Q: The target is a peptidoglycan binding-like domain-containing protein from Arachnia propionica: MNRRSVLKLAPIGVLGVGLAAANVSNASAWGGAPDWWTTEDTQWSMALFGFLGFDEIDGVYGPRTTEAVRNFQYQRNLAVDGIVGSATVDSITHVVMNVQDVVDVRMDGLAGPVTRQGVTDYQIRHGLTVTRFADYPTLAHMGKPFFRDMRGG

The starting design is an 88-residue minibinder: MKSDYEIALEELFEIKDLSKYDKEDILKELREILVELMNNSDDYKEYFDLMIEARSMDAKKVDIKKIQKFLEKLRKVYEKTEKKKKKQ

Folding the sequences together gives this model.
């Protein structure tokens, strides 16, 4: 009994060539995040660490999101430009997956409601102030001094 | 007994000509498989840097050779972790 292939990948037909042309036209977005990374992904990630409020996740890359990203970049020793490029996505993925590992939720590098709940449960379980953010006291308790100000600043 | 994500990964390793496939589709599938590997492997930390690399690749900028090299690295880690899994 042979199962069908489980790989979710099909060859490009002759009519599918247009995607390659789109790749050329978008090359000028240098330093930008990969196309699949959304403003909401940025906002959830910033909110997880307290750089943005959870009520500020609205899918709009405005001044508050820009400020949150600049603060994150400063704390992670990245270029402080408020622009989520590949280096910022790398750094977000690293710190989010480490938190997800500690709080025992799915490690996908994408902050979201499940990760927020994992942080909240961690704070309750360990008798920490229940801020629902992976804030500095919580990260210190996890042994994860990710941010510049935690390391003697 | 192998999971669906392990079967999918092994099928991906056996593709002779990756250029027949859309790069964005390849990268999306890789990211999904890597999440499953990390969340279902005792040696999940072996996949950590690979997951970071896969998430930062932009289909519009990356060429197929870089994806091929990535798959070679992933295959080596996968074969290593499967050996450890069988000894446990």
């Amino acid at each position: 009994m042979n199962r069908r292939s489980v790989l979710k990948l099909a060859p490009i037909g002759v009519l599918g060539v247009g995607l390659a042309a789109a790749n050329v036209s978008n090359a000028s977005a240098w330093g930008g995040a990969p196309d699949w990374w959304t403003t909401e992904d940025t906002q959830w990630s910033m909110a997880l660490f307290g750089f943005l409020g959870f009520d500020e996740i609205d899918g709009v890359y405005g001044p508050r999101t820009t400020e949150a990203v600049r603060n994150f970049q400063y704390q992670r020793n990245l270029a402080v430009d408020g622009i989520v490029g590949s280096a910022t996505v790398d750094s977000i993925t690293h710190v989010v997956m480490n938190v997800q590992d500690v709080v025992d939720v799915r490690m996908d590098g994408l902050a979201g409601p499940v990760t927020r709940q994992g942080v909240t449960d961690y704070q309750i379980r360990h008798g920490l102030t229940v801020t629902r953010f992976a804030d500095y006291p919580t990260l210190a308790h996890m042994g994860k001094p990710f941010f510049r100000d935690m390391r003697g600043g | 007994m192998k999971s669906d994500y392990e079967i999918a990964l092994e099928e991906l390793f056996e593709i002779k000509d990756l250029s027949k496939y859309d790069k964005e589709d390849i990268l999306k599938e890789l990211r999904e498989i890597l999440v499953e590997l990390m969340n279902n492997s005792d040696d999940y930390k072996e996949y950590f840097d690979l997951m970071i690399e896969a998430r930062s690749m932009d289909a519009k900028k990356v060429d197929i050779k870089k994806i091929q090299k990535f798959l070679e690295k992933l295959r080596k880690v996968y074969e290593k972790t499967e050996k450890k899994k069988k000894k446990q």

Where do they meet?

A: Binder helix 1, the following loop and early helix 2 hold the target's loop from Ser5 to Ile12. Helices 2 and 3 cover target Trp36, the helical face from Asp90 to Asp101, and the loop around Met107. All structures and effects here are predicted, and none is measured.

Q: Taking the best design so far as the baseline, what does p.Asp4Glu/p.Ser56Glu/p.Lys61Glu do?

A: It is predicted to bind more weakly and cannot be placed reliably. In the baseline, Asp4 touches target Val6, Ser56 hydrogen-bonds to target Asp90, and Lys61 is peripheral. Glutamate may repel Asp90, but that mutation isn't isolated.

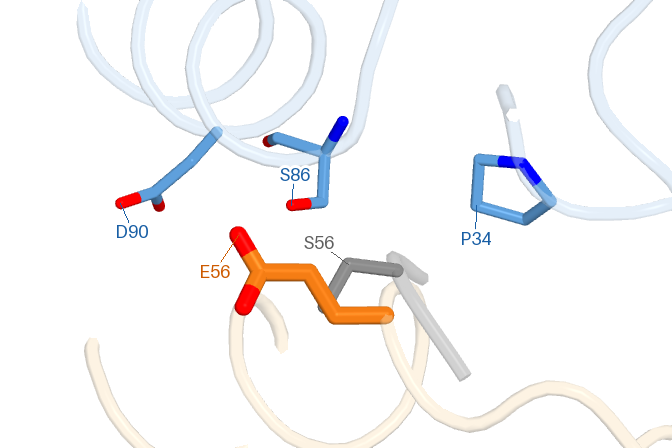
Binder p.Ser56Glu near target Pro34, Ser86 and Asp90, with the old side chain gray, the new one orange and target residues blue. Dashes in these pictures mark polar contacts in a single prediction; only those that persist from model to model count as bonds in the text.

Q: And p.Ala8Gly/p.Phe48Ile/p.Ala59Lys?

A: A predicted loss, with no dependable structure. Baseline Ala8 rests on target Val6 and Leu7, and Phe48 on target Met97, while Ala59 lacks a steady partner. Glycine may loosen helix 1, and isoleucine may fit poorly.

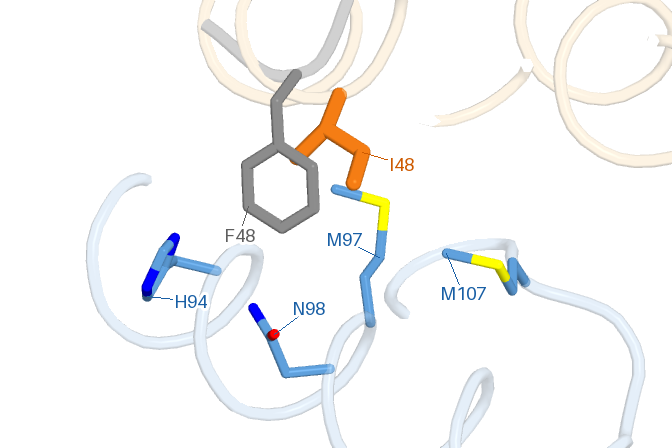
Binder p.Phe48Ile near target His94, Met97 and Met107.

Q: What about p.Glu11Tyr/p.Phe48Leu/p.Arg55Leu?

A: The predicted effect is strongly negative, and the binding mode is uncertain. Baseline Glu11 hydrogen-bonds to target Ser5 and Arg55 to target Thr93, and both bond to target backbone. The replacements probably forfeit these bonds, and Leu48 offers target Met97 less surface.

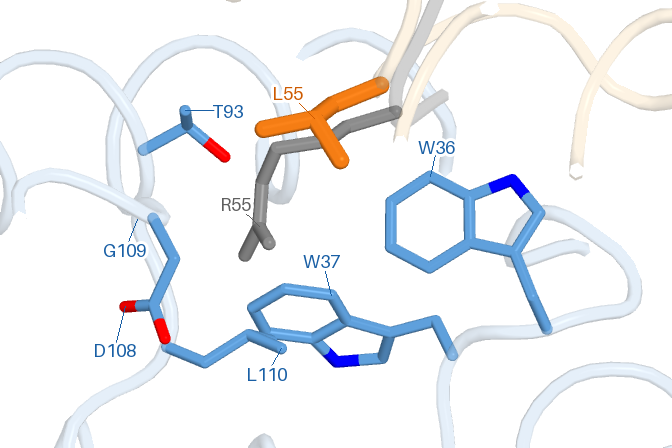
Binder p.Arg55Leu among target Trp36, Thr93, Asp108 and Gly109.

Q: How does p.Tyr44Phe/p.Ala59His fare?

A: Predicted binding is about the same, so the baseline stays. Without the hydroxyl, Phe44 loses the hydrogen bond to target Asp101 but keeps its packing. His59 reaches target Asp35, perhaps compensating.

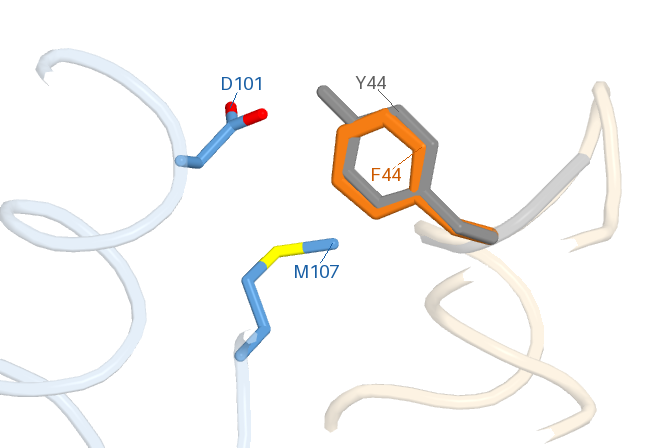
Binder p.Tyr44Phe beside target Asp101 and Met107.

Q: And p.Arg31Tyr/p.Val35Ala, in helix 2?

A: The modelled interface deteriorates. Tyr31 still meets target Trp36, but Ala35 gives up most of valine's packing on target Arg106 and Asp108, a plausible cause. Binder Arg55 also loses hydrogen bonds.

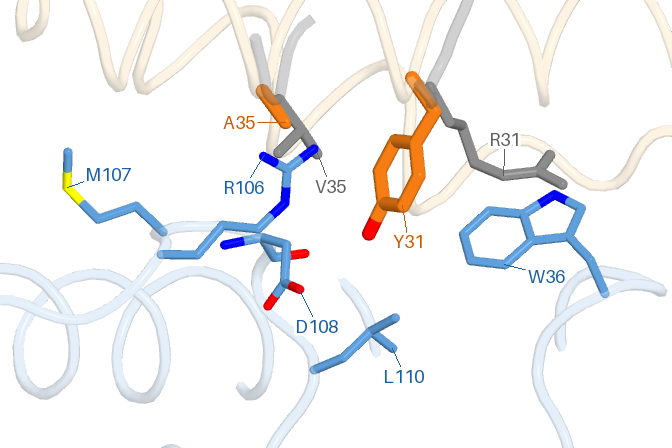
Binder p.Arg31Tyr/p.Val35Ala near target Trp36, Arg106 and Asp108.

Q: What does p.Glu11Met/p.Leu12Ile do in helix 1?

A: It is predicted to diminish binding. Both residues still touch target Leu7, but methionine cannot reproduce glutamate's hydrogen bonds to target Ser5 and the adjoining backbone. Binder Ala8 also slips off target Val6.

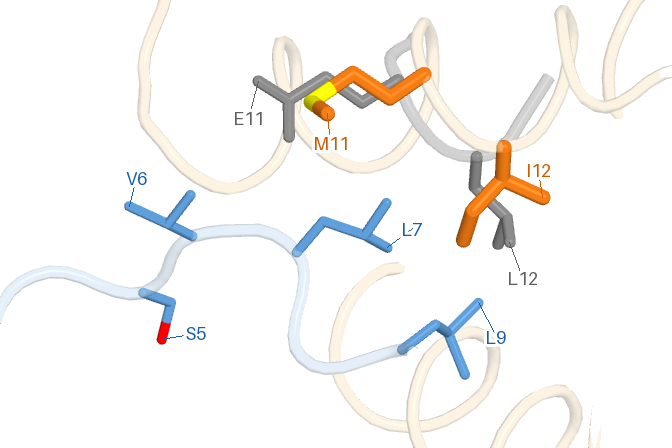
Binder p.Glu11Met/p.Leu12Ile along target Ser5, Val6 and Leu7.

Q: And p.Asp4Met/p.Glu29Val/p.Phe48Met?

A: This variant is predicted to bind more weakly, in an unclear orientation. Valine cannot make Glu29's hydrogen bond to the backbone of target Lys8, and Met48 removes the ring lying on target Met97. The cause remains unresolved.

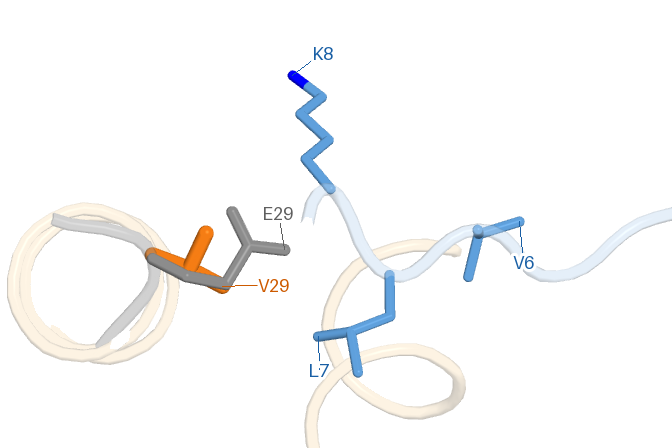
Binder p.Glu29Val, overlaid on the baseline's pose, near target Val6, Leu7 and Lys8.

Q: What about p.Glu11Leu/p.Lys20Leu/p.Lys60His?

A: The predicted effect is neutral. Leu11 trades hydrogen bonds for packing on target Arg3 and Arg4, suggesting those bonds can be offset. Leu20 keeps the backbone-to-backbone bond with target Ile12, and His60 loses the salt bridge to target Asp35.

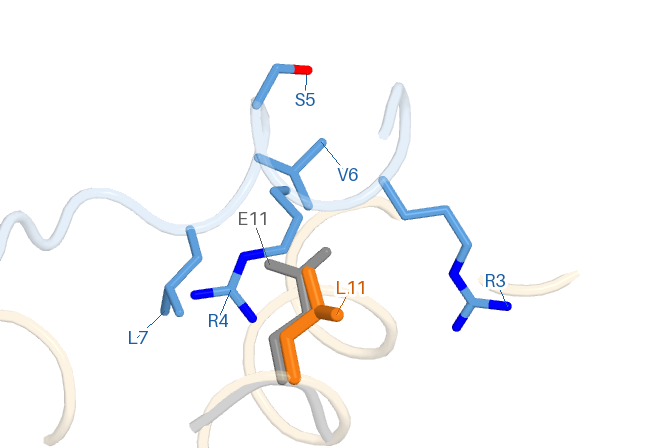
Binder p.Glu11Leu near target Arg3, Arg4 and Leu7.

Q: And p.Asp4Leu/p.Asn39His?

A: A predicted loss, without a trustworthy pose. Baseline Asn39 hydrogen-bonds to the backbone of target Met107, where a bulkier ring may not fit. The mutation beside target Val6 could also contribute.

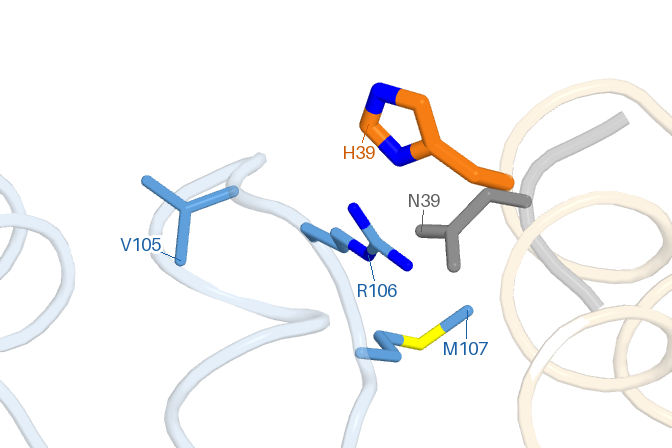
Binder p.Asn39His beside target Val105, Arg106 and Met107.

Q: How does p.Asp25Lys/p.Glu29Leu/p.Tyr44Lys compare?

A: Modelled binding holds level. Leu29 exchanges the bond to target Lys8 for packing on target Leu9, and Lys44 replaces the hydrogen bond to target Asp101 with a salt bridge. Lys25 stays marginal.

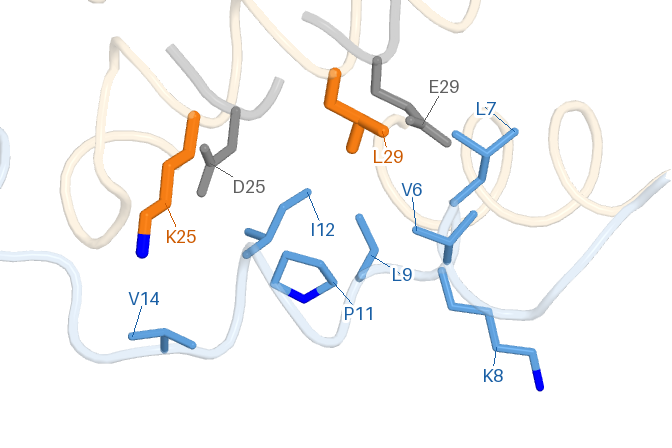
Binder p.Asp25Lys/p.Glu29Leu near target Leu7, Lys8, Leu9 and Val14.

Q: And p.Asp4Lys/p.Asp22Asn/p.Glu29Leu?

A: No clear change is predicted, so the starting design remains the baseline. Leu29 again lies on target Leu7 and Leu9, Lys4 shifts from target Val6 to Leu7, and Asn22 only grazes target Ile12.

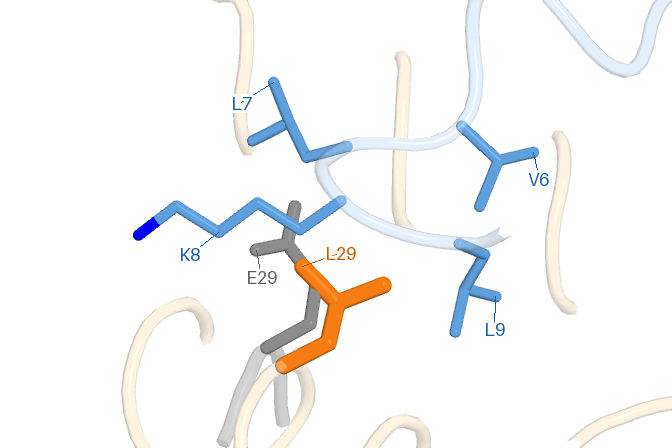
Binder p.Glu29Leu beside target Leu7, Lys8 and Leu9.

Q: What about p.Asp22Glu/p.Glu36Asp?

A: It is predicted to bind more tightly and becomes the baseline. The longer Glu22 now rests against target Ile12, while Asp36 keeps the salt bridge to target Arg106. Extra reach from the binder's loop may explain this, though neither mutation appears alone.

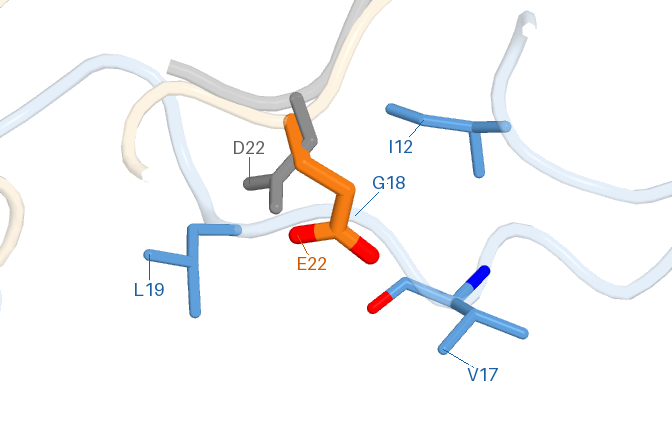
Binder p.Asp22Glu near target Ile12 and Leu19.

Q: And p.Leu27Val/p.Arg31Phe/p.Ala54Leu?

A: The modelled interface improves, and all three carry forward. Val27 newly contacts target Trp36, Phe31 spans target Trp36, Asp108 and Leu110, and Leu54 just brushes the tryptophan. Nonpolar cover around that ring may outweigh the lost bonds to target Arg106 and Thr93.

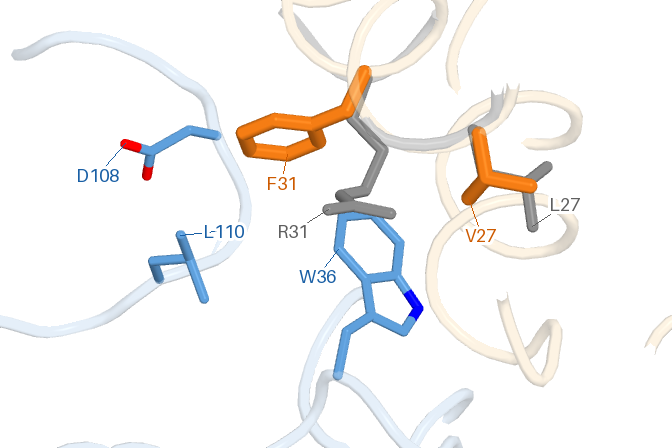
Binder p.Leu27Val/p.Arg31Phe near target Trp36, Asp108 and Leu110.

Q: What does p.Lys20Arg/p.Glu29Arg/p.Lys60Arg do?

A: The predicted effect is negative. Arg20 keeps its backbone bond, but Arg29's bonding moves along the target backbone from Lys8 to Val6 and Leu7, and Arg60's from Asp35 to Ala33. Binder Asp58 and Ala59 also lose contacts with target Asp35, possibly loosening that loop.

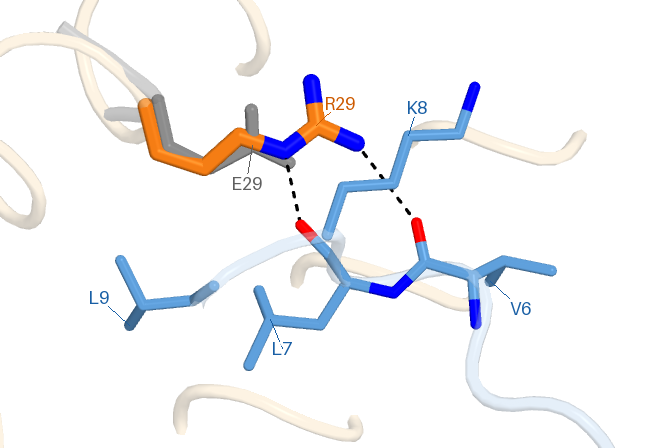
Binder p.Glu29Arg beside target Val6, Leu7 and Lys8.

Q: And p.Ile7Val/p.Asp36Glu/p.Met38Ile?

A: A predicted gain, making this the baseline. Val7 adds target Arg3 to its Val6 contact, the restored Glu36 regains the salt bridge to target Arg106, and Ile38 meets target Met107 as well as Met97. Their separate contributions are unknown.

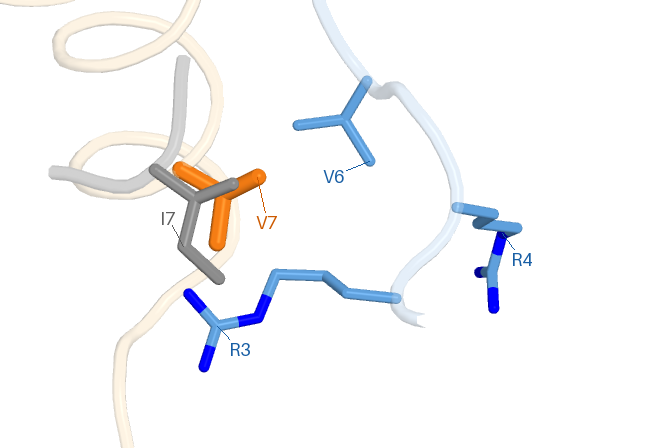
Binder p.Ile7Val near target Arg3, Arg4 and Val6.

Q: Which design is best overall?

A: That last variant, which carries p.Ile7Val/p.Asp22Glu/p.Leu27Val/p.Arg31Phe/p.Met38Ile/p.Ala54Leu and is predicted to bind far more tightly than the start: MKSDYEVALEELFEIKDLSKYEKEDIVKELFEILVELINNSDDYKEYFDLMIELRSMDAKKVDIKKIQKFLEKLRKVYEKTEKKKKKQ

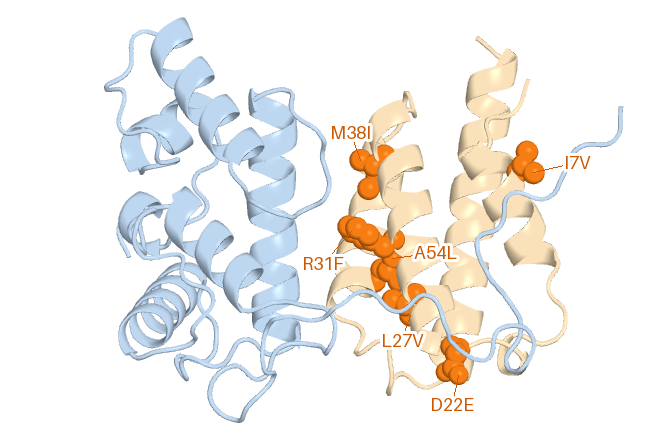
The final complex, with the target pale blue, the binder pale orange and mutated side chains as orange spheres.

Q: What does this target want from a binder?

A: The predictions favor nonpolar side chains at binder positions 27 and 31 around target Trp36, and at 38 and 48 over target Met97 and Met107. Polar anchors surround them: Asn39 to target backbone, Glu36 to target Arg106, and Ser56 to target Asp90. Along the target's N-terminal loop, they favor Glu11's hydrogen bonds and Glu22's reach. Binder position 44 appears tolerant, and 29 seems to accept leucine.

They discourage shrinking binder Ala8 or Val35, replacing Asn39, Phe48 or Arg55, and placing an acid beside target Asp90. Each lesson is an inference, since every variant combines mutations.